# Tuning a minibinder against a YbgC/FadM thioesterase

The target is a YbgC/FadM family acyl-CoA thioesterase from Gammaproteobacteria.

Target sequence: MQGIVYYANYLKYLERARTEYFRFAGFEQGELIEKQGIAFAVRAIKVDYLKPAKFNDELLVITKVAEVKGASLIFHQTIVRAHSKHEIINKAVIKVACLDAQSMKVKAIPTLMIEQLT

Starting binder: RAEEAVESIKEILREELKGAKEVELYLRRVDDDEDVLELNLGVRLDDGKIEFVTLVLPLDDEEVEEVIEEAKEALRELAEEEGIEVEIEVEEQ

Co-folded model of the target and the binder:
């Protein structure tokens, strides 16, 4: 049992990849809260666990924004074995909502931000 | 193990740099309850689309420094061959 990646670790890989996606697009979470008054929060996660990975495996996480719906982003993320990209470990669909940082109510994603994220 | 990781990095770089105009590489050491190096490669294409991949490499502390150094060299060499400007950052958590 200790030779396989625990499913909670997959969630960590997926979450860190989304954080770095935002950073690459020009958005750091602390600055979004402080300077723009918005935060992003996960609203829903669906993960299909198709094959186990071993802890020695080299993995590739592919991250895409599949859809923008006013106040939410839909991420599609896939984890594959790095040396066999046809070997899918899991597929994930993650809905992330844009919120007002103070009220935590749903807020539209700024248009300029949408342009950088897609 | 380090050699295998370097080869994986080179393979991904060659595949993802094709057609790229702007590339950013983040090398991120994760210090939580796992020993992994995460290499994040973000590519913005001419049409504005983002292609983003993260290579998760199970490496210990001694292997990580060797792999980081070779990854930087590989990226600079391939980017020069393709005429692409690159940004390399190394962050630890």
């Amino acid at each position: 049992m200790q030779g396989i990646v625990y499913y909670a670790n997959y969630l960590k890989y997926l979450e860190r990849a989304r954080t770095e996606y935002f950073r690459f697009a020009g958005f750091e979470q602390g600055e979004l809260i402080e300077k723009q008054g918005i935060a992003f929060a996960v609203r829903a996660i669906k993960v299909d666990y198709l094959k186990p990975a071993k802890f020695n495996d080299e993995l590739l996480v592919i991250t895409k924004v599949a859809e923008v719906k006013g106040a939410s982003l839909i991420f599609h993320q896939t984890i594959v074995r790095a040396h066999s990209k046809h070997e899918i470990i899991n597929k994930a669909v993650i809905k992330v909502a844009c919120l007002d940082a103070q009220s935590m109510k749903v807020k539209a994603i700024p248009t300029l931000m949408i342009e950088q994220l897609t | 193990r380090a050699e295998e990781a370097v080869e994986s990095i080179k393979e991904i770089l060659r595949e993802e740099l094709k057609g790229a105009k702007e590339v950013e590489l983040y090398l991120r050491r994760v210090d939580d309850d796992e020993d992994v190096l995460e290499l994040n490669l973000g590519v913005r294409l001419d049409d504005g689309k983002i292609e983003f991949v993260t290579l998760v490499l199970p490496l210990d502390d001694e292997e990580v420094e060797e792999v980081i150094e070779e990854a930087k060299e590989a990226l600079r060499e391939l980017a020069e061959e393709e005429g692409i400007e690159v940004e390399i950052e190394v962050e630890e958590q």

Nothing here was measured in a lab: every structure and every effect on binding is a computed prediction.

## 1. Arg28 to Ile, Val56 to Ile

Changing binder Arg28 and Val56 to Ile leaves the modelled interaction about the same. Position 28 gives up its salt bridge with target Glu20. Ile56 keeps valine's contacts with target Tyr13 and Leu59, and its extra carbon brings Val61 within reach. The starting design remains the baseline.

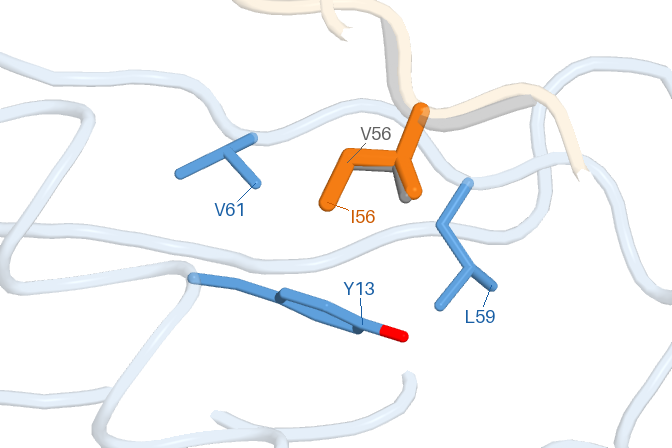
Binder Val56 to Ile, with the old side chain in gray, the new one in orange, and target Tyr13, Leu59 and Val61 in blue. Here and below, any dashes link polar atoms that lie close in one sampled model; only those that persist from model to model count as bonds in the text.

## 2. Ser8 to Thr, Phe52 to Tyr

With Ser8 to Thr and Phe52 to Tyr, the modelled interaction gets stronger. Thr8, in the binder's first helix, keeps serine's hydrogen bonds to target Glu58 and His83 and now packs against both. Tyr52 sits against target Glu20, Tyr21 and Phe24, as phenylalanine does. Threonine's added methyl may explain the gain, though neither change is tested alone. Both enter the baseline.

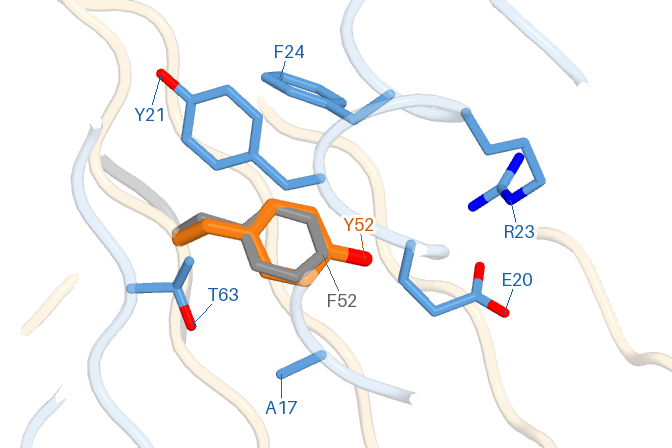
Binder Phe52 to Tyr, beside target Glu20, Tyr21, Phe24 and Thr63.

## 3. Glu34 to Leu, Leu57 to Met, Pro58 to Leu

Together, Glu34 to Leu, Leu57 to Met and Pro58 to Leu are predicted to be harmful. Binder Leu58 trades proline's contacts with the target's Asn56 to Glu58 loop for Phe55. Met57 still meets target Glu58, while the binder's Leu34 only grazes the surface. No single culprit stands out, and the baseline holds.

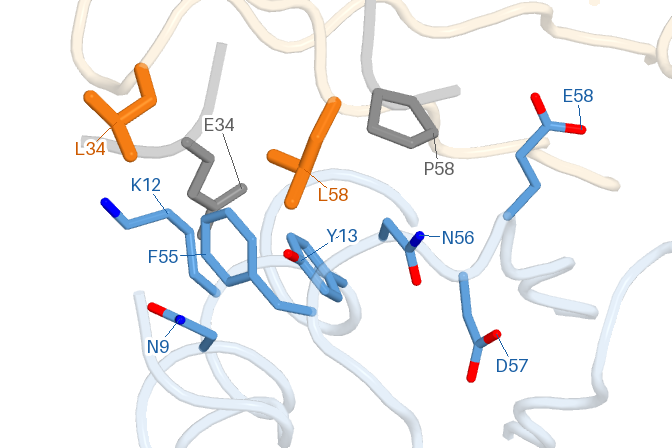
Binder Pro58 to Leu and Glu34 to Leu, with target Lys12, Tyr13 and Phe55 through Glu58.

## 4. Glu24 to Ile, Glu34 to Asp

Pairing Glu24 to Ile with Glu34 to Asp is computed to be unfavorable. On the binder's first strand, Ile24 stays against target Phe24 but loses the salt bridge to Arg23. Asp34, in a binder loop, gains one with target Lys12. This exchange does not clearly explain the decline, and neither change is kept.

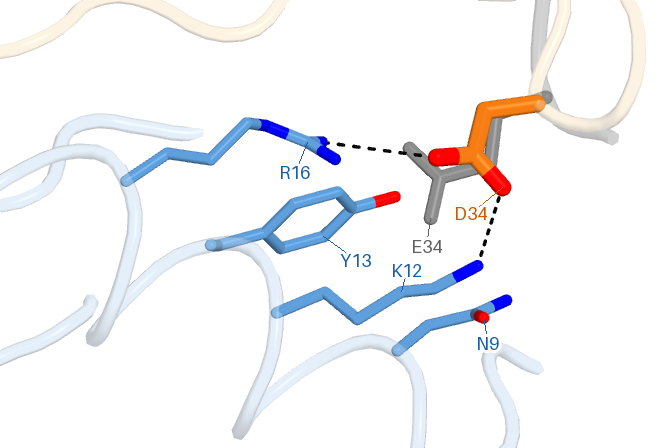
Binder Glu34 to Asp, near target Asn9, Lys12, Tyr13 and Arg16.

## 5. Thr8 to Arg, Glu38 to Arg

The modelled interaction gets much weaker when Thr8 and Glu38 both become Arg. Binder Arg8 leaves target Glu58 for the backbone of Ala82 and His83. On the binder's second strand, Arg38 replaces a salt bridge to target Arg16 with a close approach of positive charges. Repulsion probably contributes, and the design is dropped.

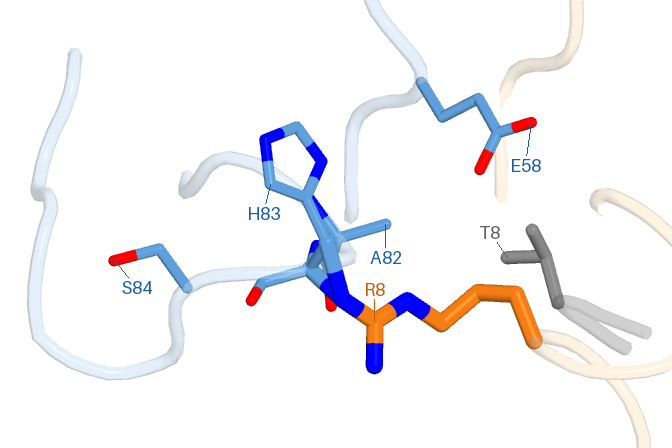
Binder Thr8 to Arg, with target Glu58, Ala82 and His83.

## 6. Glu24 to Pro, Asn40 to His

Glu24 to Pro plus Asn40 to His is predicted to be harmful. Binder Pro24 loses the salt bridge to target Arg23 and scarcely reaches Phe24, while His40 keeps asparagine's contact with target Glu20. Proline lacks a backbone amide hydrogen and often disrupts strands, which may matter here. The baseline stays.

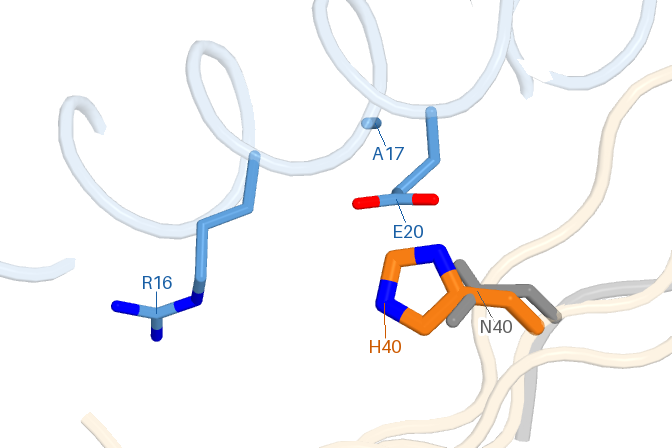
Binder Asn40 to His, beside target Arg16, Ala17 and Glu20.

## 7. Arg1 to Gln, Thr54 to Val

Arg1 to Gln and Thr54 to Val are predicted to be harmless, with no clear gain. Neither residue at position 1 holds a lasting target contact. Val54, similar to threonine in shape, preserves the third strand's backbone hydrogen bond to target Val61 and adds packing against Ala17. The changes are not carried forward.

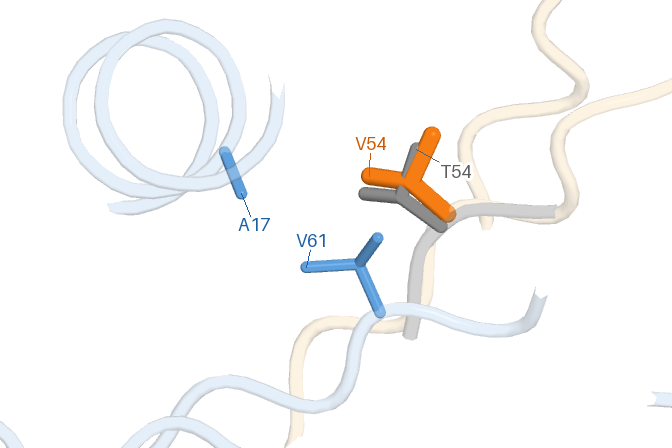
Binder Thr54 to Val, with target Ala17 and Val61.

## 8. Glu24 to Ser, Leu55 to Met

After Glu24 to Ser and Leu55 to Met, the modelled interaction is essentially unchanged. Met55 takes over leucine's contact with target Leu60. Ser24 still touches target Phe24 but cannot form a salt bridge with Arg23, suggesting that this loss alone does not explain designs 4 and 6. The baseline is retained.

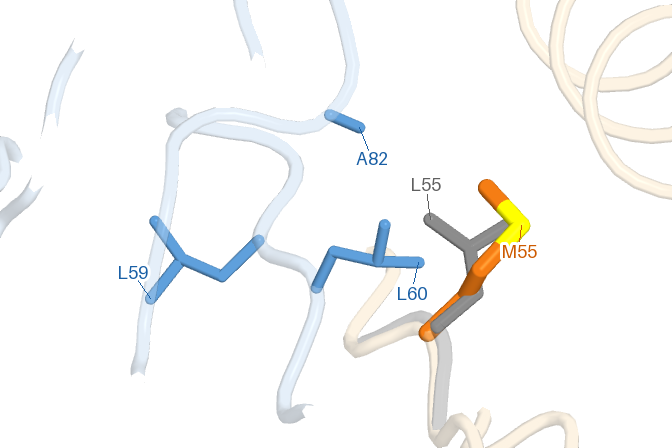
Binder Leu55 to Met, near target Leu59, Leu60 and Ala82.

## 9. Glu15 to Phe, Glu24 to Val, Pro58 to Ser

The combination of Glu15 to Phe, Glu24 to Val and Pro58 to Ser is computed to be strongly unfavorable. Binder Phe15 finds no stable partner where glutamate brushes target Lys85. Val24 keeps target Phe24 but loses Arg23. Ser58 gives up proline's packing on the target loop and gains nothing in return, a possible contributor. All are discarded.

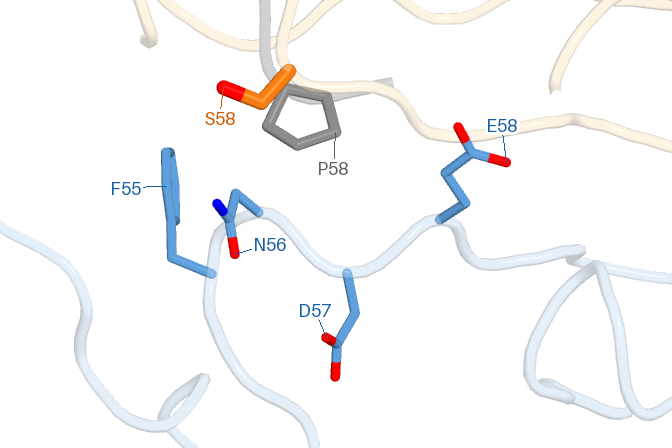
Binder Pro58 to Ser, beside target Phe55, Asn56, Asp57 and Glu58.

## 10. Val43 to Tyr, Thr54 to Arg

Val43 to Tyr with Thr54 to Arg makes the modelled interaction far weaker. The binder can no longer be placed reliably, so its new contacts are unknown. In the baseline, Val43 only skims target Phe24, while Thr54 pairs with the backbone of target Val61. Larger side chains might crowd that pairing or disturb the binder's fold. Neither is kept.

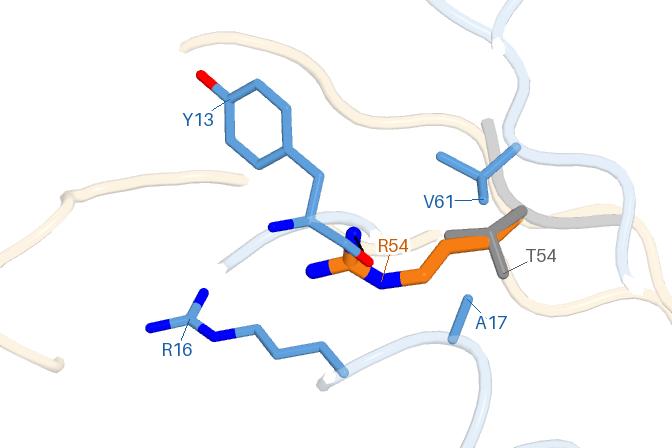
Binder Thr54 to Arg, with target Tyr13, Arg16, Ala17 and Val61.

## 11. Val43 to Met, Leu57 to Asn

Changing Val43 to Met and Leu57 to Asn is predicted to be very harmful. The contacts offer little explanation: Met43 remains at the fringe of target Phe24, and Asn57 even adds a hydrogen bond to target Glu58, although binder Pro58 loses target Asp57. The cost may lie in the binder's own packing. The baseline stands.

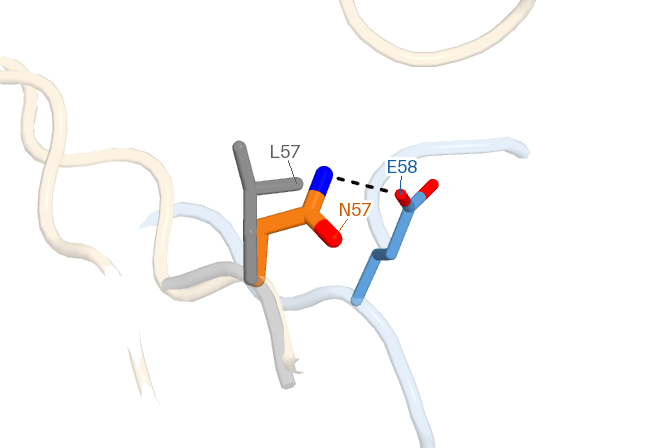
Binder Leu57 to Asn, next to target Glu58.

## 12. Glu16 to Tyr, Arg28 to Ile

Glu16 to Tyr and Arg28 to Ile are computed to be favorable together. Helix position 16, previously without a steady partner, now lightly touches target Leu60, Ile62 and Lys85. Ile28 replaces the salt bridge to target Glu20 with packing. Ile28 also appears in the neutral design 1, hinting that tyrosine matters, but the backgrounds differ. Both changes join the baseline.

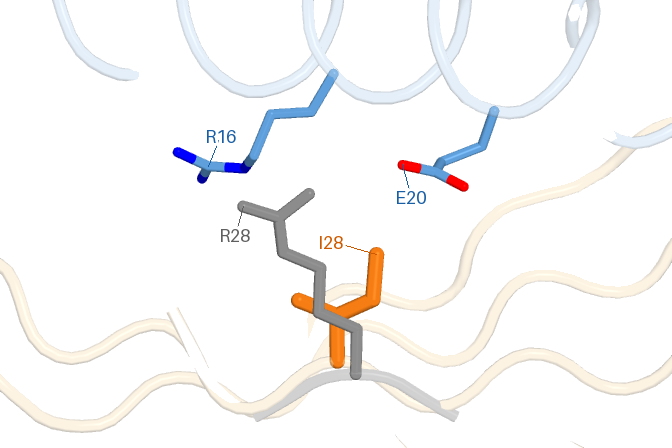
Binder Arg28 to Ile, with target Arg16 and Glu20.

## 13. Tyr26 to Val, Glu38 to Arg

With Tyr26 to Val and Glu38 to Arg, the modelled interaction gets weaker. The smaller Val26 loses tyrosine's packing against target Glu20 and Arg23, and binder Ile28 and Asn40 lose touch with Glu20 too. Arg38 again faces target Arg16. Lost packing and repulsion are both plausible causes, and the design is set aside.

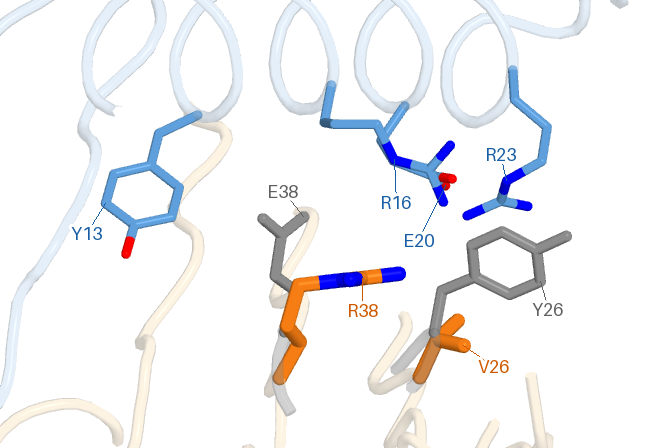
Binder Glu38 to Arg and Tyr26 to Val, among target Tyr13, Arg16, Glu20 and Arg23.

## 14. Glu34 to Asp, Tyr52 to Phe

Glu34 to Asp alongside Tyr52 to Phe is computed to be roughly neutral. Asp34 gains salt bridges with target Lys12 and Arg16. Phe52 keeps the main aromatic contacts but loses a hydrogen bond to the backbone of target Glu20 and packing against Thr63. These effects may cancel, or each may be small. The baseline does not move.

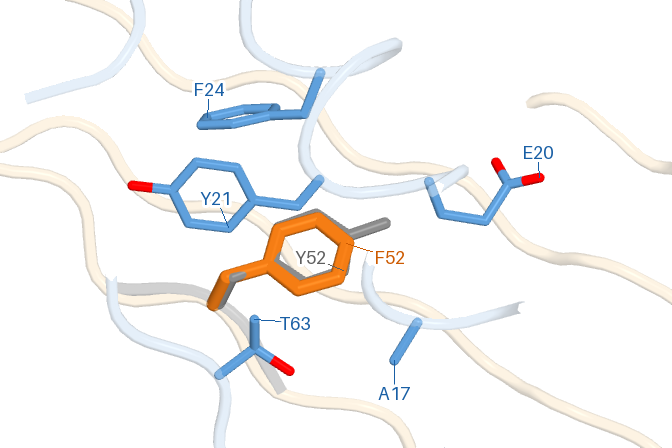
Binder Tyr52 to Phe, beside target Glu20, Tyr21, Phe24 and Thr63.

## 15. Val36 to Arg, Tyr52 to Phe, Pro58 to Phe

Together, Val36 to Arg, Tyr52 to Phe and Pro58 to Phe are predicted to be helpful. Unlike valine, Arg36 reaches target Lys12 and Tyr13, despite the positive charges of Lys12 and Arg16. Phe58 leaves the target loop for Tyr13, binder Phe52 keeps the main aromatic contacts, and binder Glu34 gains a salt bridge to target Lys12. Packing around Tyr13 may outweigh the repulsion, though no change is isolated. This becomes the baseline.

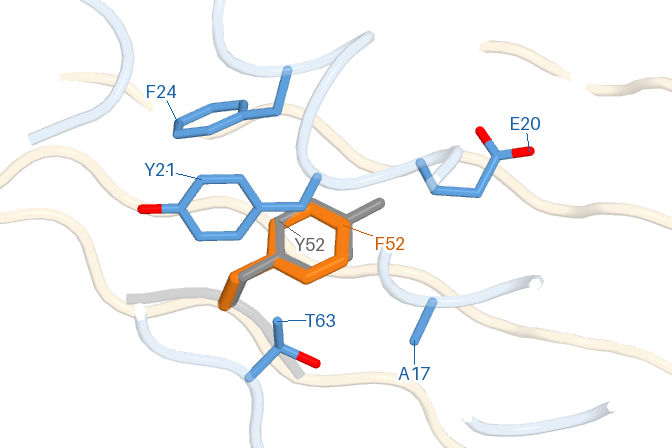
Binder Tyr52 to Phe, with target Glu20, Tyr21, Phe24 and Thr63.

## 16. Ile28 to Asn, Ile50 to Tyr, Glu91 to Tyr

Ile28 to Asn, Ile50 to Tyr and Glu91 to Tyr leave the modelled interaction weaker. Asn28 barely reaches target Glu20, Tyr50 keeps target Tyr21 but loses Phe24 and Leu117, and Tyr91 forfeits the salt bridge to target Arg23. Any of these losses could contribute, and none of the changes is kept.

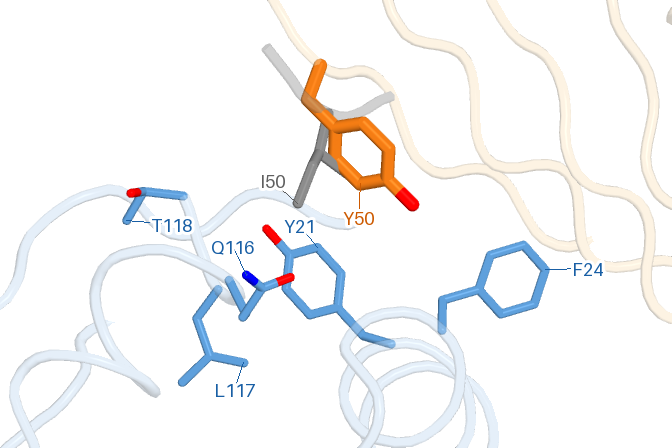
Binder Ile50 to Tyr, near target Tyr21, Phe24, Gln116 and Leu117.

## What this target wants from a binder

Design 15 is the best overall, with a predicted interaction far stronger than at the start. It carries Ser8 to Thr, Glu16 to Tyr, Arg28 to Ile, Val36 to Arg and Pro58 to Phe, with position 52 back at Phe.

Final binder: RAEEAVETIKEILREYLKGAKEVELYLIRVDDDEDRLELNLGVRLDDGKIEFVTLVLFLDDEEVEEVIEEAKEALRELAEEEGIEVEIEVEEQ

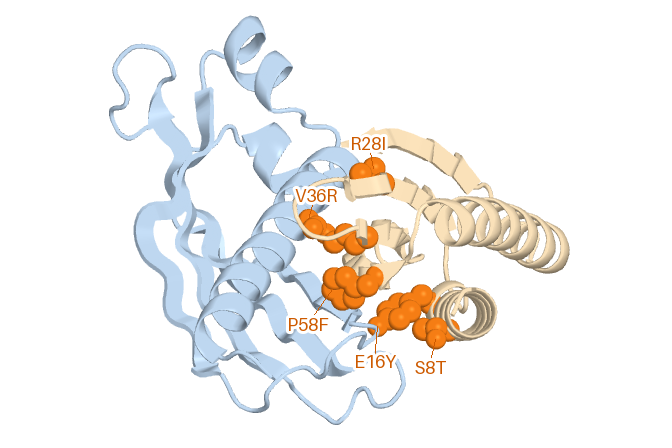
The final complex, with the target in pale blue, the binder in pale orange, and side chains that differ from the start as orange spheres.

The predictions favor a binder strand whose positions 52, 54 and 56 pair with the backbone of target Thr63, Val61 and Leu59. Along it, they favor Ile50 and an aromatic residue at 52 against target Tyr21 and Phe24, a compact side chain at 54, and hydrophobic ones at 55 through 57.

Around that strand, the preferred design sets Thr8 against target Glu58 and His83, Tyr16 near target Leu60, Tyr26 against target Arg23 and Phe24, and Ile28 against target Glu20. The large Arg36 and Phe58 cover target Tyr13, while acidic residues at 32 through 34 and at 38 meet target Lys12 and Arg16.

The predictions argue against Arg at binder position 38, Pro at 24, a smaller residue at 26, Asn at 57, Leu or Ser at 58, and extra bulk at 43, 50 or 54, as well as Arg at 8. Each of these warnings is an inference from changes made in combination.